Client: The target is a DUF1440 domain-containing protein from Acidobacteriaceae, and its site is a chemical puzzle: helices lined with greasy side chains, with only a few polar or charged groups among them. A binder has to cover the grease without wasting those few handles. Here are the two chains.
Target sequence: MAKEAAEGRKRSIIKGALAGLVGGIVGSGAKALAEKIYPPRTAGQTPPPVVLAEQVAGHPLSEGQRQLATQGIHWTFGAVAGAVYGVAVEMEPKAAAWRGAGFGLALNRLAHQSLLPKMGLSDPPVRQQTQERQSEWVTHAIYGVTTELVRRLVRKGL
Starting binder, the first parent: SEKEEKKKELIKAIGAVAVQTIITAILIIILGAGDDYPETPERLRKAIEKLNKQLKELNKAQDEYDKV

The two are predicted to dock like this:
Amino acid sequence: MAKEAAEGRKRSIIKGALAGLVGGIVGSGAKALAEKIYPPRTAGQTPPPVVLAEQVAGHPLSEGQRQLATQGIHWTFGAVAGAVYGVAVEMEPKAAAWRGAGFGLALNRLAHQSLLPKMGLSDPPVRQQTQERQSEWVTHAIYGVTTELVRRLVRKGL
Amino acid sequence: SEKEEKKKELIKAIGAVAVQTIITAILIIILGAGDDYPETPERLRKAIEKLNKQLKELNKAQDEYDKV
Repeated sequence: MAKEAAEGRKRSIIKGALAGLVGGIVGSGAKALAEKIYPPRTAGQTPPPVVLAEQVAGHPLSEGQRQLATQGIHWTFGAVAGAVYGVAVEMEPKAAAWRGAGFGLALNRLAHQSLLPKMGLSDPPVRQQTQERQSEWVTHAIYGVTTELVRRLVRKGL
Repeated sequence: SEKEEKKKELIKAIGAVAVQTIITAILIIILGAGDDYPETPERLRKAIEKLNKQLKELNKAQDEYDKV
């Protein structure tokens, strides 16, 4: 608390986290808009947020609860990923490669091409439709770029 | 080096807070969506307690990293 008043440091984990959090929220909105234009179409698979939500809850959810959880987890994951990204940029400026697109592409690879198939939550990338893979790469790149743009603007005011 | 060791500890603490924040948020969303299972509020209470502990550890890890 007292350190915030001292104003001696250019690097700040808290300021990075806050700027990244705001960036990730706005980035998630940009991603959602991009998905309306270029839908990823989940090829008949159970949405990973639903599986995660039921694992955390320890019981099945109703269909209405599943729909709300999917939206809530989408925005929450985007916000938290953005906060982590904002901290990473504070510690290592190279994390903002390609104006944030590198972050978005890395996130897509970790979540959709590695983690989710290993958990059995989605098909491996080789079995996904081309449009699904292209949409996911494009929308995550949009998420990453938007997150970085907003992060740097918010961080500047901090 | 000591700086790199403290950096690894800080990254680990950040990851722990990130994961626990997501878990806590999921429980809040589920309750807001009308979950009425009696164990869900208790799971949320425990998740909040763990998040608070991890936030304290994150602050400590940051302070130690900044000293180096």

Consultant: Bear in mind that the structures and the verdicts on binding all come from computation; nothing here is a laboratory measurement. The binder is two helices joined by a loop. Helix 1 lays I22 on the target's F77 and V80, and I26 on its L52, A53, V56 and I73. The loop reaches the target's H59, and D66 on helix 2 pairs with its R11.

Client: The first step combines D35->Y in the loop with E39->T, D63->V and Y65->W on helix 2. Is the variant likely to gain or lose affinity?

Consultant: Likely to lose affinity, according to the predictions. In the parent, D35 hydrogen-bonds to the target's H59 and Y65 packs against R11, while E39 and D63 do little. The variant's placement is too uncertain to read new contacts. Tyrosine is bulkier than aspartate and uncharged, so it may not replace the H59 contact. The parent stays.

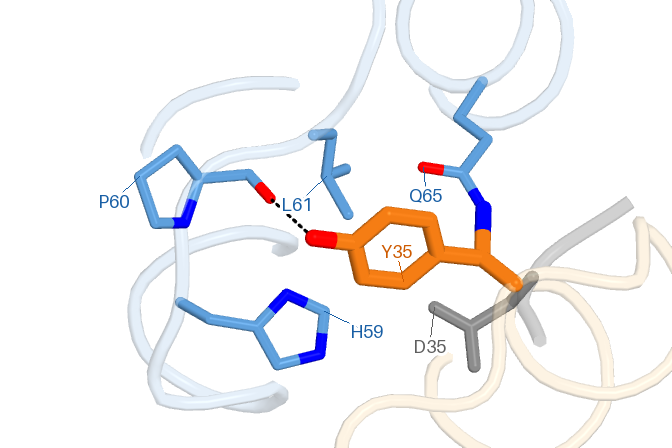
D35->Y near target residues H59, P60, L61 and Q65, with the old side chain gray, the new one orange and the target blue. These views use one predicted model apiece and draw its polar contacts as dashes; a bond that most other predictions lack is treated as absent in the text.

Client: Next, L10->H and A18->V on helix 1, with R43->L on helix 2. Does that help or hurt?

Consultant: Hurts, by prediction. L10 sits on the target's I13 and M91, A18 lies loosely near V80 and V84, and R43's side chain hydrogen-bonds to the backbone of V56 and A57. The model can't place the variant reliably. Leucine at 43 can't make that hydrogen bond, which may be part of the trouble. The parent is unchanged.

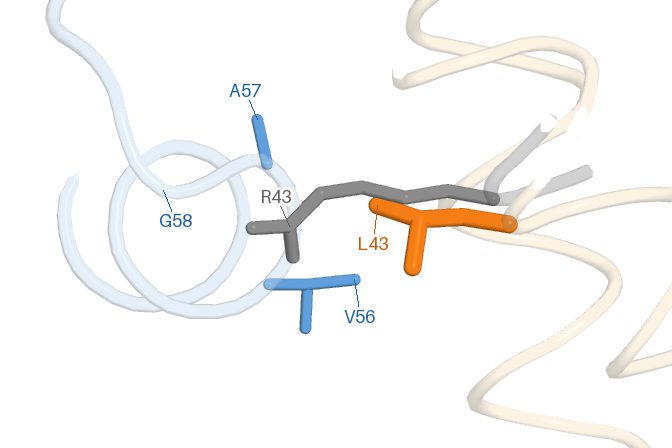
R43->L beside target residues V56, A57 and G58.

Client: The next step takes L10->M and I22->V on helix 1, plus G34->N and Y37->E in the loop. Do they reduce affinity for the target?

Consultant: Yes, affinity is predicted to decrease. The parent's I22 covers F77 and V80, G34's backbone hydrogen-bonds to Q65, and Y37 packs on H59. None of this can be traced with confidence in the variant. Valine is smaller than isoleucine, so it may cover F77 and V80 less well, but the four mutations can't be separated. The parent remains.

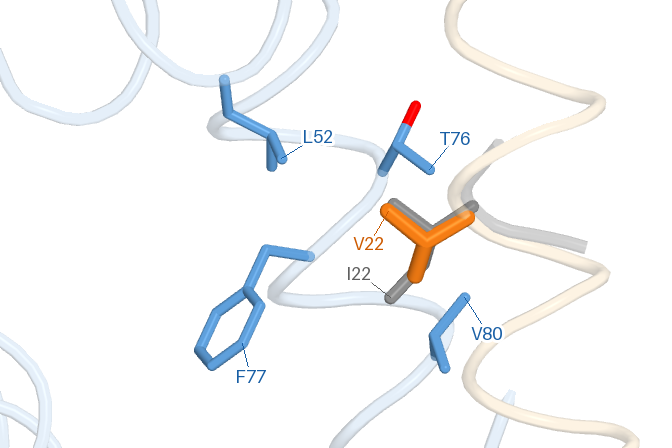
I22->V near target residues L52, T76, F77 and V80.

Client: Now L10->K on helix 1, D35->L in the loop and D63->W on helix 2. Is predicted binding better, or not?

Consultant: Not. It's worse. L10 packs on I13 and M91, D35 bonds to H59, and D63 has no steady partner on the target. The variant yields no dependable pose. Lysine probably pays a price for bringing its charge to the greasy I13 and M91. The parent holds.

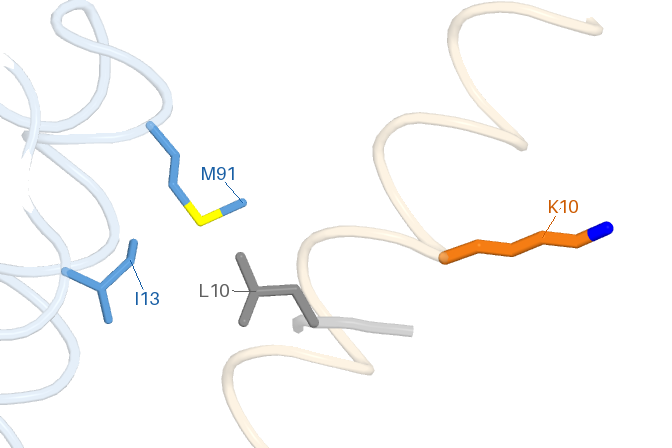
L10->K near target residues I13 and M91, with the variant laid onto the earlier design's pose.

Client: This step has I14->V, I22->Q and A33->G on helix 1, with Y37->N in the loop. Gain or lose?

Consultant: Likely to gain affinity, in the model's view. Q22 still packs on F77, gives up V80, and adds hydrogen bonds to T76 and to F77's backbone. V14 now packs on V87, N37 stays against H59, and G33 touches L68 and Q65 less than alanine did. A plausible reason is that glutamine offers both carbon chain and polar end to a mixed spot. All four mutations carry forward into the new parent.

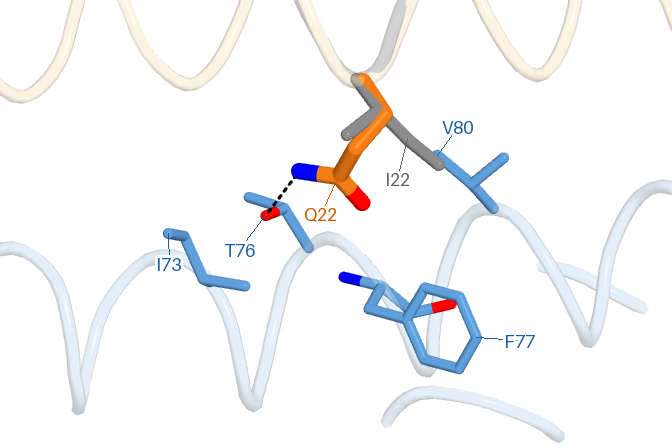
I22->Q near target residues I73, T76, F77 and V80.

Client: On that parent, three helix 1 mutations: I11->L, I26->M and I29->S. Help or hurt?

Consultant: Hurts, and the predicted drop is large. I11 packs on M91, I26 on L52, A53, V56 and I73, and I29 on L68 and G72. The variant's pose isn't trustworthy. Serine is small and polar, so it probably leaves the greasy surface around I29 poorly covered. The parent stays.

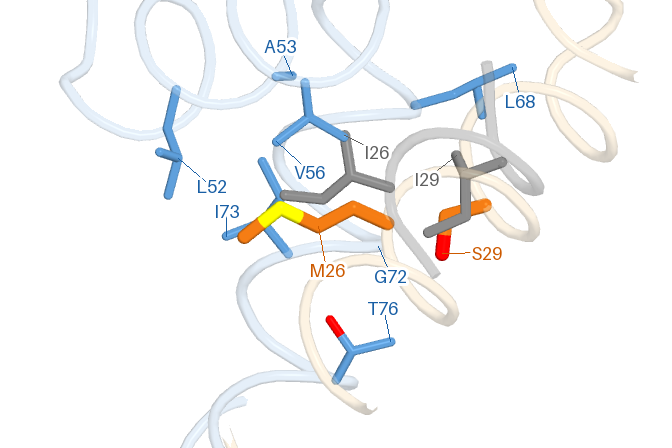
I26->M and I29->S near target residues L52, A53, V56, L68, G72, I73 and T76.

Client: Then A18->N and A25->D on helix 1, with D35->T in the loop. Do these reduce affinity?

Consultant: Yes, computed affinity falls sharply. A18 sits lightly by V80 and V84, A25 packs on T76, and D35 holds H59. The model finds no clear arrangement for the variant. Both alanines give way to larger, polar side chains, which may crowd a close helix contact. The parent is kept.

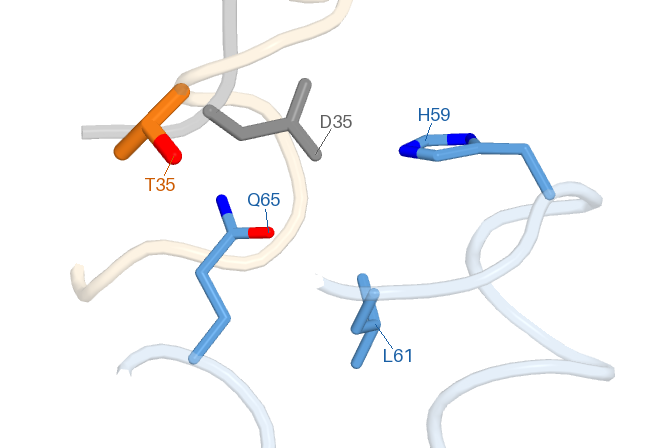
D35->T near target residues H59, L61 and Q65, with the variant laid onto the earlier design's pose.

Client: Next, I11->T on helix 1 with R43->K and Q62->A on helix 2. Is it better, or not?

Consultant: Better, yes, and by a large predicted margin. K43 keeps the hydrogen bonds to the backbone of V56 and A57, though it no longer packs on A57. A62 packs on I13 and I14, where Q62 met only I13. T11 has slighter contact with M91 than isoleucine had, and K7 loses its bonds to M91's backbone and E92. These contacts don't explain so large a gain. All three mutations join the parent.

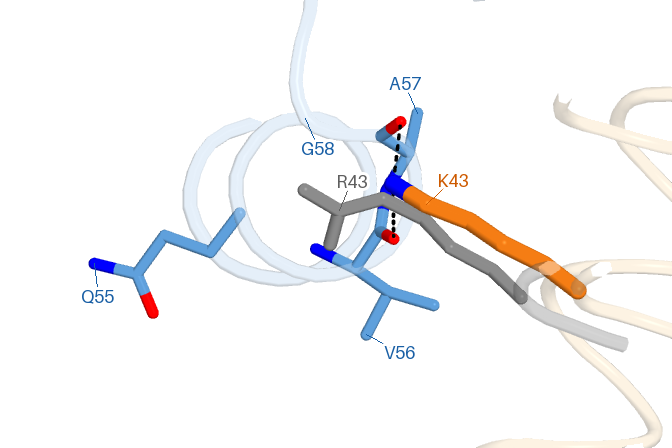
R43->K near target residues Q55, V56, A57 and G58.

Client: From there, G32->A near the end of helix 1, with K53->E and N59->K on helix 2. Gain or lose?

Consultant: Likely to gain affinity, by prediction. Yet A32 grazes L68 much as glycine did, residue 53 has no steady target contact before or after, and K59 drops N59's faint touch on I14. Direct contacts don't account for the improvement. Alanine favors helix more than glycine does, so a steadier helix 1 is one possible reason. The parent takes on all three.

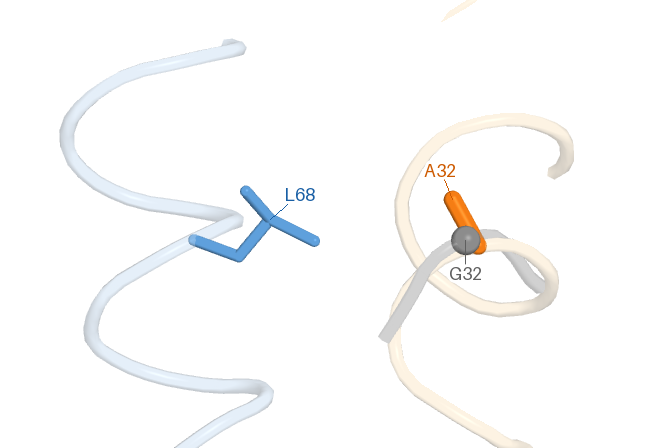
G32->A near target residue L68.

Client: Now I29->T on helix 1, with K43->E, A62->Y and Y65->M on helix 2. Help or hurt?

Consultant: Hurts, with a large predicted loss. In this parent I29 packs on L68, A69, G72 and I73, K43 bonds to A57's backbone, A62 fits against I13 and I14, and Y65 packs on R11, I13 and M91. No reliable interface emerges for the variant. Glutamate reverses lysine's charge, so it probably can't stand in for K43. The parent stands.

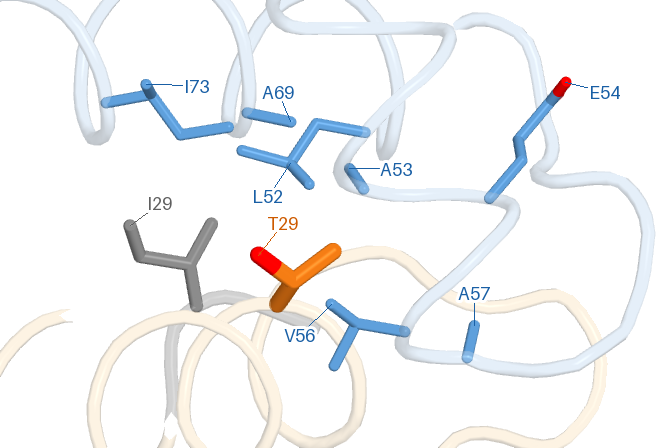
I29->T near target residues L52, A53, E54, V56, A57, A69 and I73, with the variant laid onto the earlier design's pose.

Client: Consider T21->M on helix 1, D35->Q in the loop and Y65->Q on helix 2. Do they reduce affinity?

Consultant: Yes, affinity is expected to drop a great deal. T21 packs on V80, D35 now hydrogen-bonds to both H59 and Q65, and Y65 covers R11, I13 and M91. The variant's contacts can't be read with confidence. Glutamine is polar but lacks aspartate's charge, which may matter at 35. The parent is unchanged.

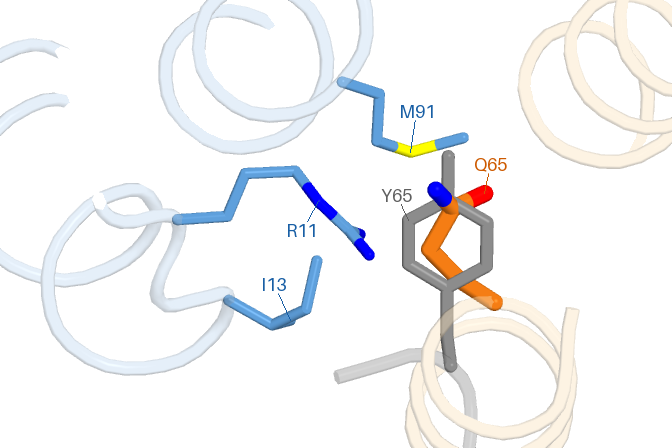
Y65->Q near target residues R11, I13 and M91.

Client: L10->A and T11->G on helix 1, with N37->D in the loop. Is predicted binding better, or not?

Consultant: Not better; about unchanged. A10 loses L10's packing on I13 and only grazes M91, G11 touches M91 as lightly as T11 did, and D37 stays on H59. V14 shifts from V84 to V87, and Y65 lets go of M91. The contacts don't show why the loss at position 10 costs so little. With no gain, none of the three is carried forward.

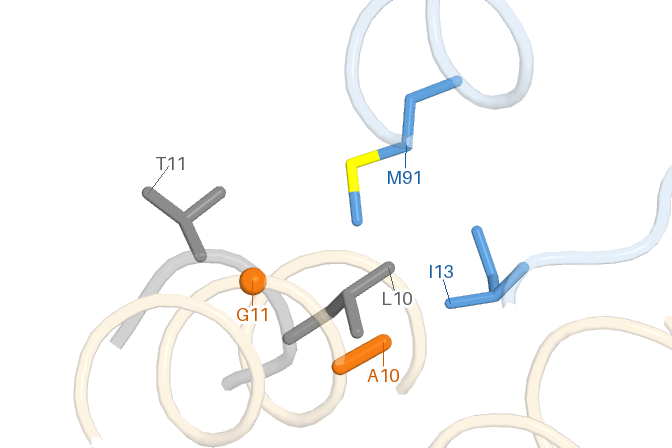
L10->A and T11->G near target residues I13 and M91.

Client: Next, V14->I, A18->P and Q22->I on helix 1, with Y65->L on helix 2. Gain or lose?

Consultant: Likely to lose affinity, the predictions say. L65 keeps all of Y65's listed contacts, I14 moves from V84 to V87, and P18 packs on V80. I22 still meets F77 but drops the hydrogen bonds to T76 and F77's backbone. Isoleucine's side chain can't form those bonds, a likely part of the cost. The parent keeps Q22 and the rest.

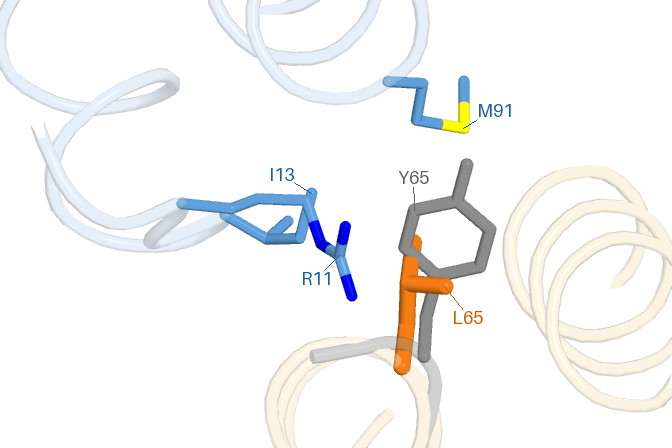
Y65->L near target residues R11, I13 and M91.

Client: Three more on helix 1: I26->R, L27->V and I29->L. Help or hurt?

Consultant: Hurts, by a wide predicted margin. I26 is surrounded by L52, A53, V56 and I73, L27 packs on V56, and I29 lies on L68, A69, G72 and I73. The variant has no well-defined pose. Arginine probably suits that greasy patch badly because of its charge. The parent stays.

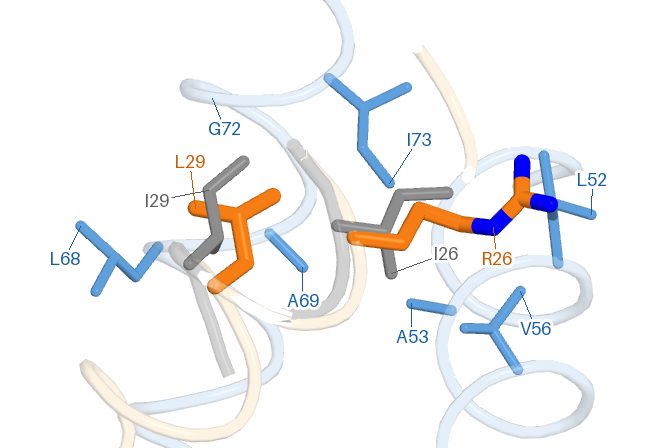
I29->L and I26->R near target residues L52, A53, V56, L68, A69, G72 and I73, with the variant laid onto the earlier design's pose.

Client: Then A18->V, A25->E and I30->L, all on helix 1. Do they reduce affinity?

Consultant: Yes, predicted affinity decreases strongly, even though E25 adds hydrogen bonds to T76 and I73's backbone and V18 packs on V80. Against that, L30 loses L61 and the backbone bond to Q65, T21 leaves V80, and Q22 loses its hydrogen bonds. The larger side chains at 18 and 25 may be displacing their neighbors. The parent is retained.

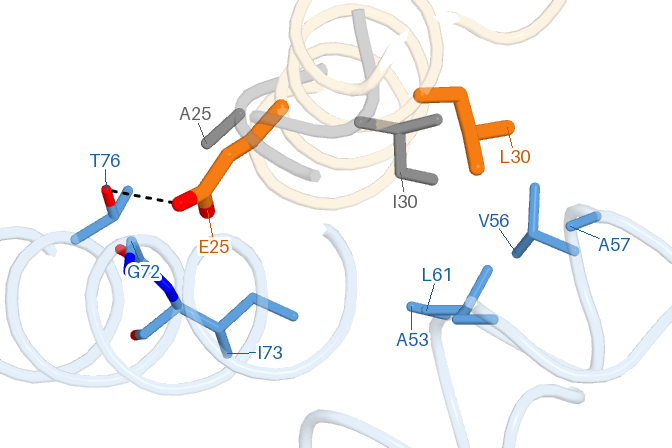
I30->L and A25->E near target residues A53, V56, A57, L61, G72, I73 and T76.

Client: K7->L on helix 1, with Y65->D and D66->Q on helix 2. Better, or not?

Consultant: Not. It's much worse, by prediction. K7 packs on M91, Y65 covers R11, I13 and M91, and D66 forms a salt bridge with R11 and a hydrogen bond to I13's backbone. The variant can't be positioned with confidence. Glutamine is neutral, so it can't keep the salt bridge. The parent holds.

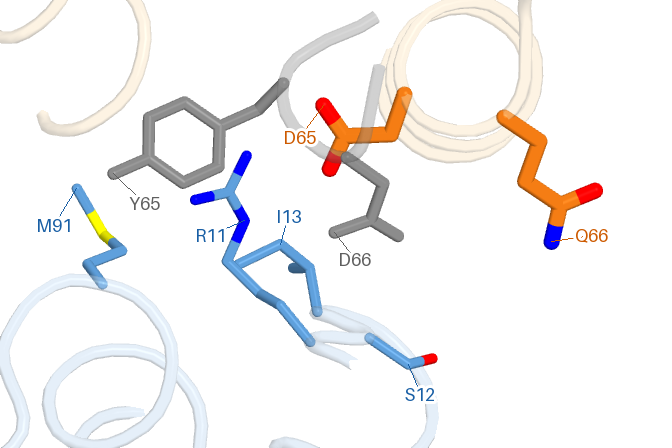
Y65->D and D66->Q near target residues R11, S12, I13 and M91, with the variant laid onto the earlier design's pose.

Client: Now I26->V and I29->E on helix 1, with A62->S and D66->E on helix 2. Gain or lose?

Consultant: Likely to lose affinity, and heavily, in the model. V26 gives up L52. E29 bonds to T76 but keeps only G72 of I29's packing partners. S62 loses I14, and E66 keeps I13's backbone but not the salt bridge with R11. An acid among greasy neighbors is a probable cost at 29. The parent remains.

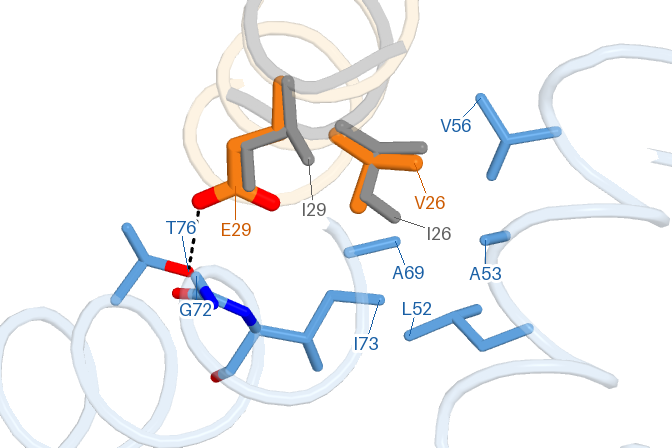
I26->V and I29->E near target residues L52, A53, V56, A69, G72, I73 and T76.

Client: And A18->M, I23->V and I26->V on helix 1, with Y65->Q on helix 2. Help or hurt?

Consultant: Hurts, again with a large predicted loss. A18 and I23 have only light contacts, with V80 and V84 and with V56, whereas I26 and Y65 are well packed. The variant's pose is unclear. Valine is shorter than isoleucine and may fill the space at 26 less fully. The parent stays as it was.

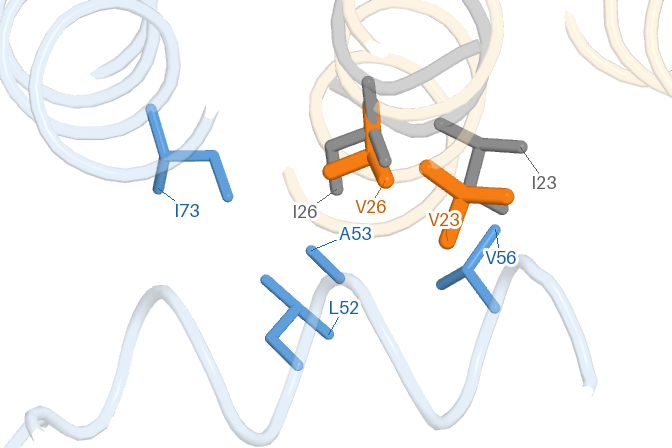
I26->V and I23->V near target residues L52, A53, V56 and I73.

Client: So which design stands at the end?

Consultant: The parent formed when G32->A, K53->E and N59->K joined the earlier gains. It is predicted to bind far better than the starting design.
Final binder: SEKEEKKKELTKAVGAVAVQTQITAILIIILAGGDDNPETPEKLRKAIEKLNEQLKELKKAADEYDKV

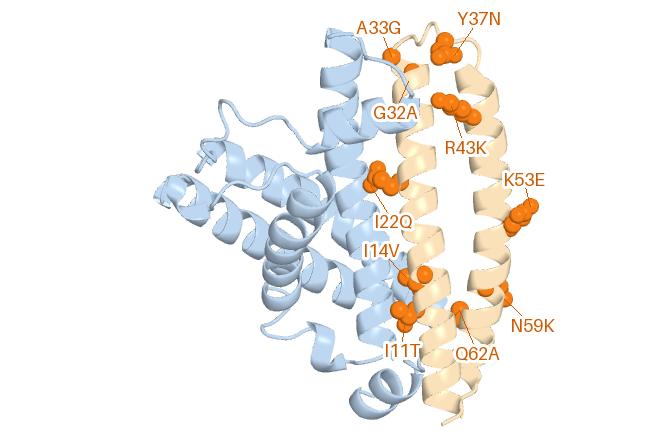
The whole final complex, with the target pale blue, the binder pale orange and the side chains that differ from the start shown as orange spheres.

Client: What does this target want from a binder?

Consultant: The predictions favor a greasy helix 1 with a few well-placed polar groups. Isoleucine at 26 and 29 covers the L52, V56, L68 and I73 region; every replacement tried there sits in a losing combination, so avoid charged, polar or shorter side chains. Small residues look safest at 18 and 25. Glutamine suits 22, where it serves both F77 and T76. Position 10 is less strict: alanine roughly holds, while lysine and histidine appear only in losing sets.

In the loop, keep aspartate at 35 for H59 and Q65. On helix 2, a positive side chain at 43 reaches the backbone near A57, alanine fits at 62, and aspartate at 66 pairs with R11. Tyrosine at 65 is the safe choice, though leucine keeps its contacts. Because the mutations come in groups, these are leanings about each position, not proofs.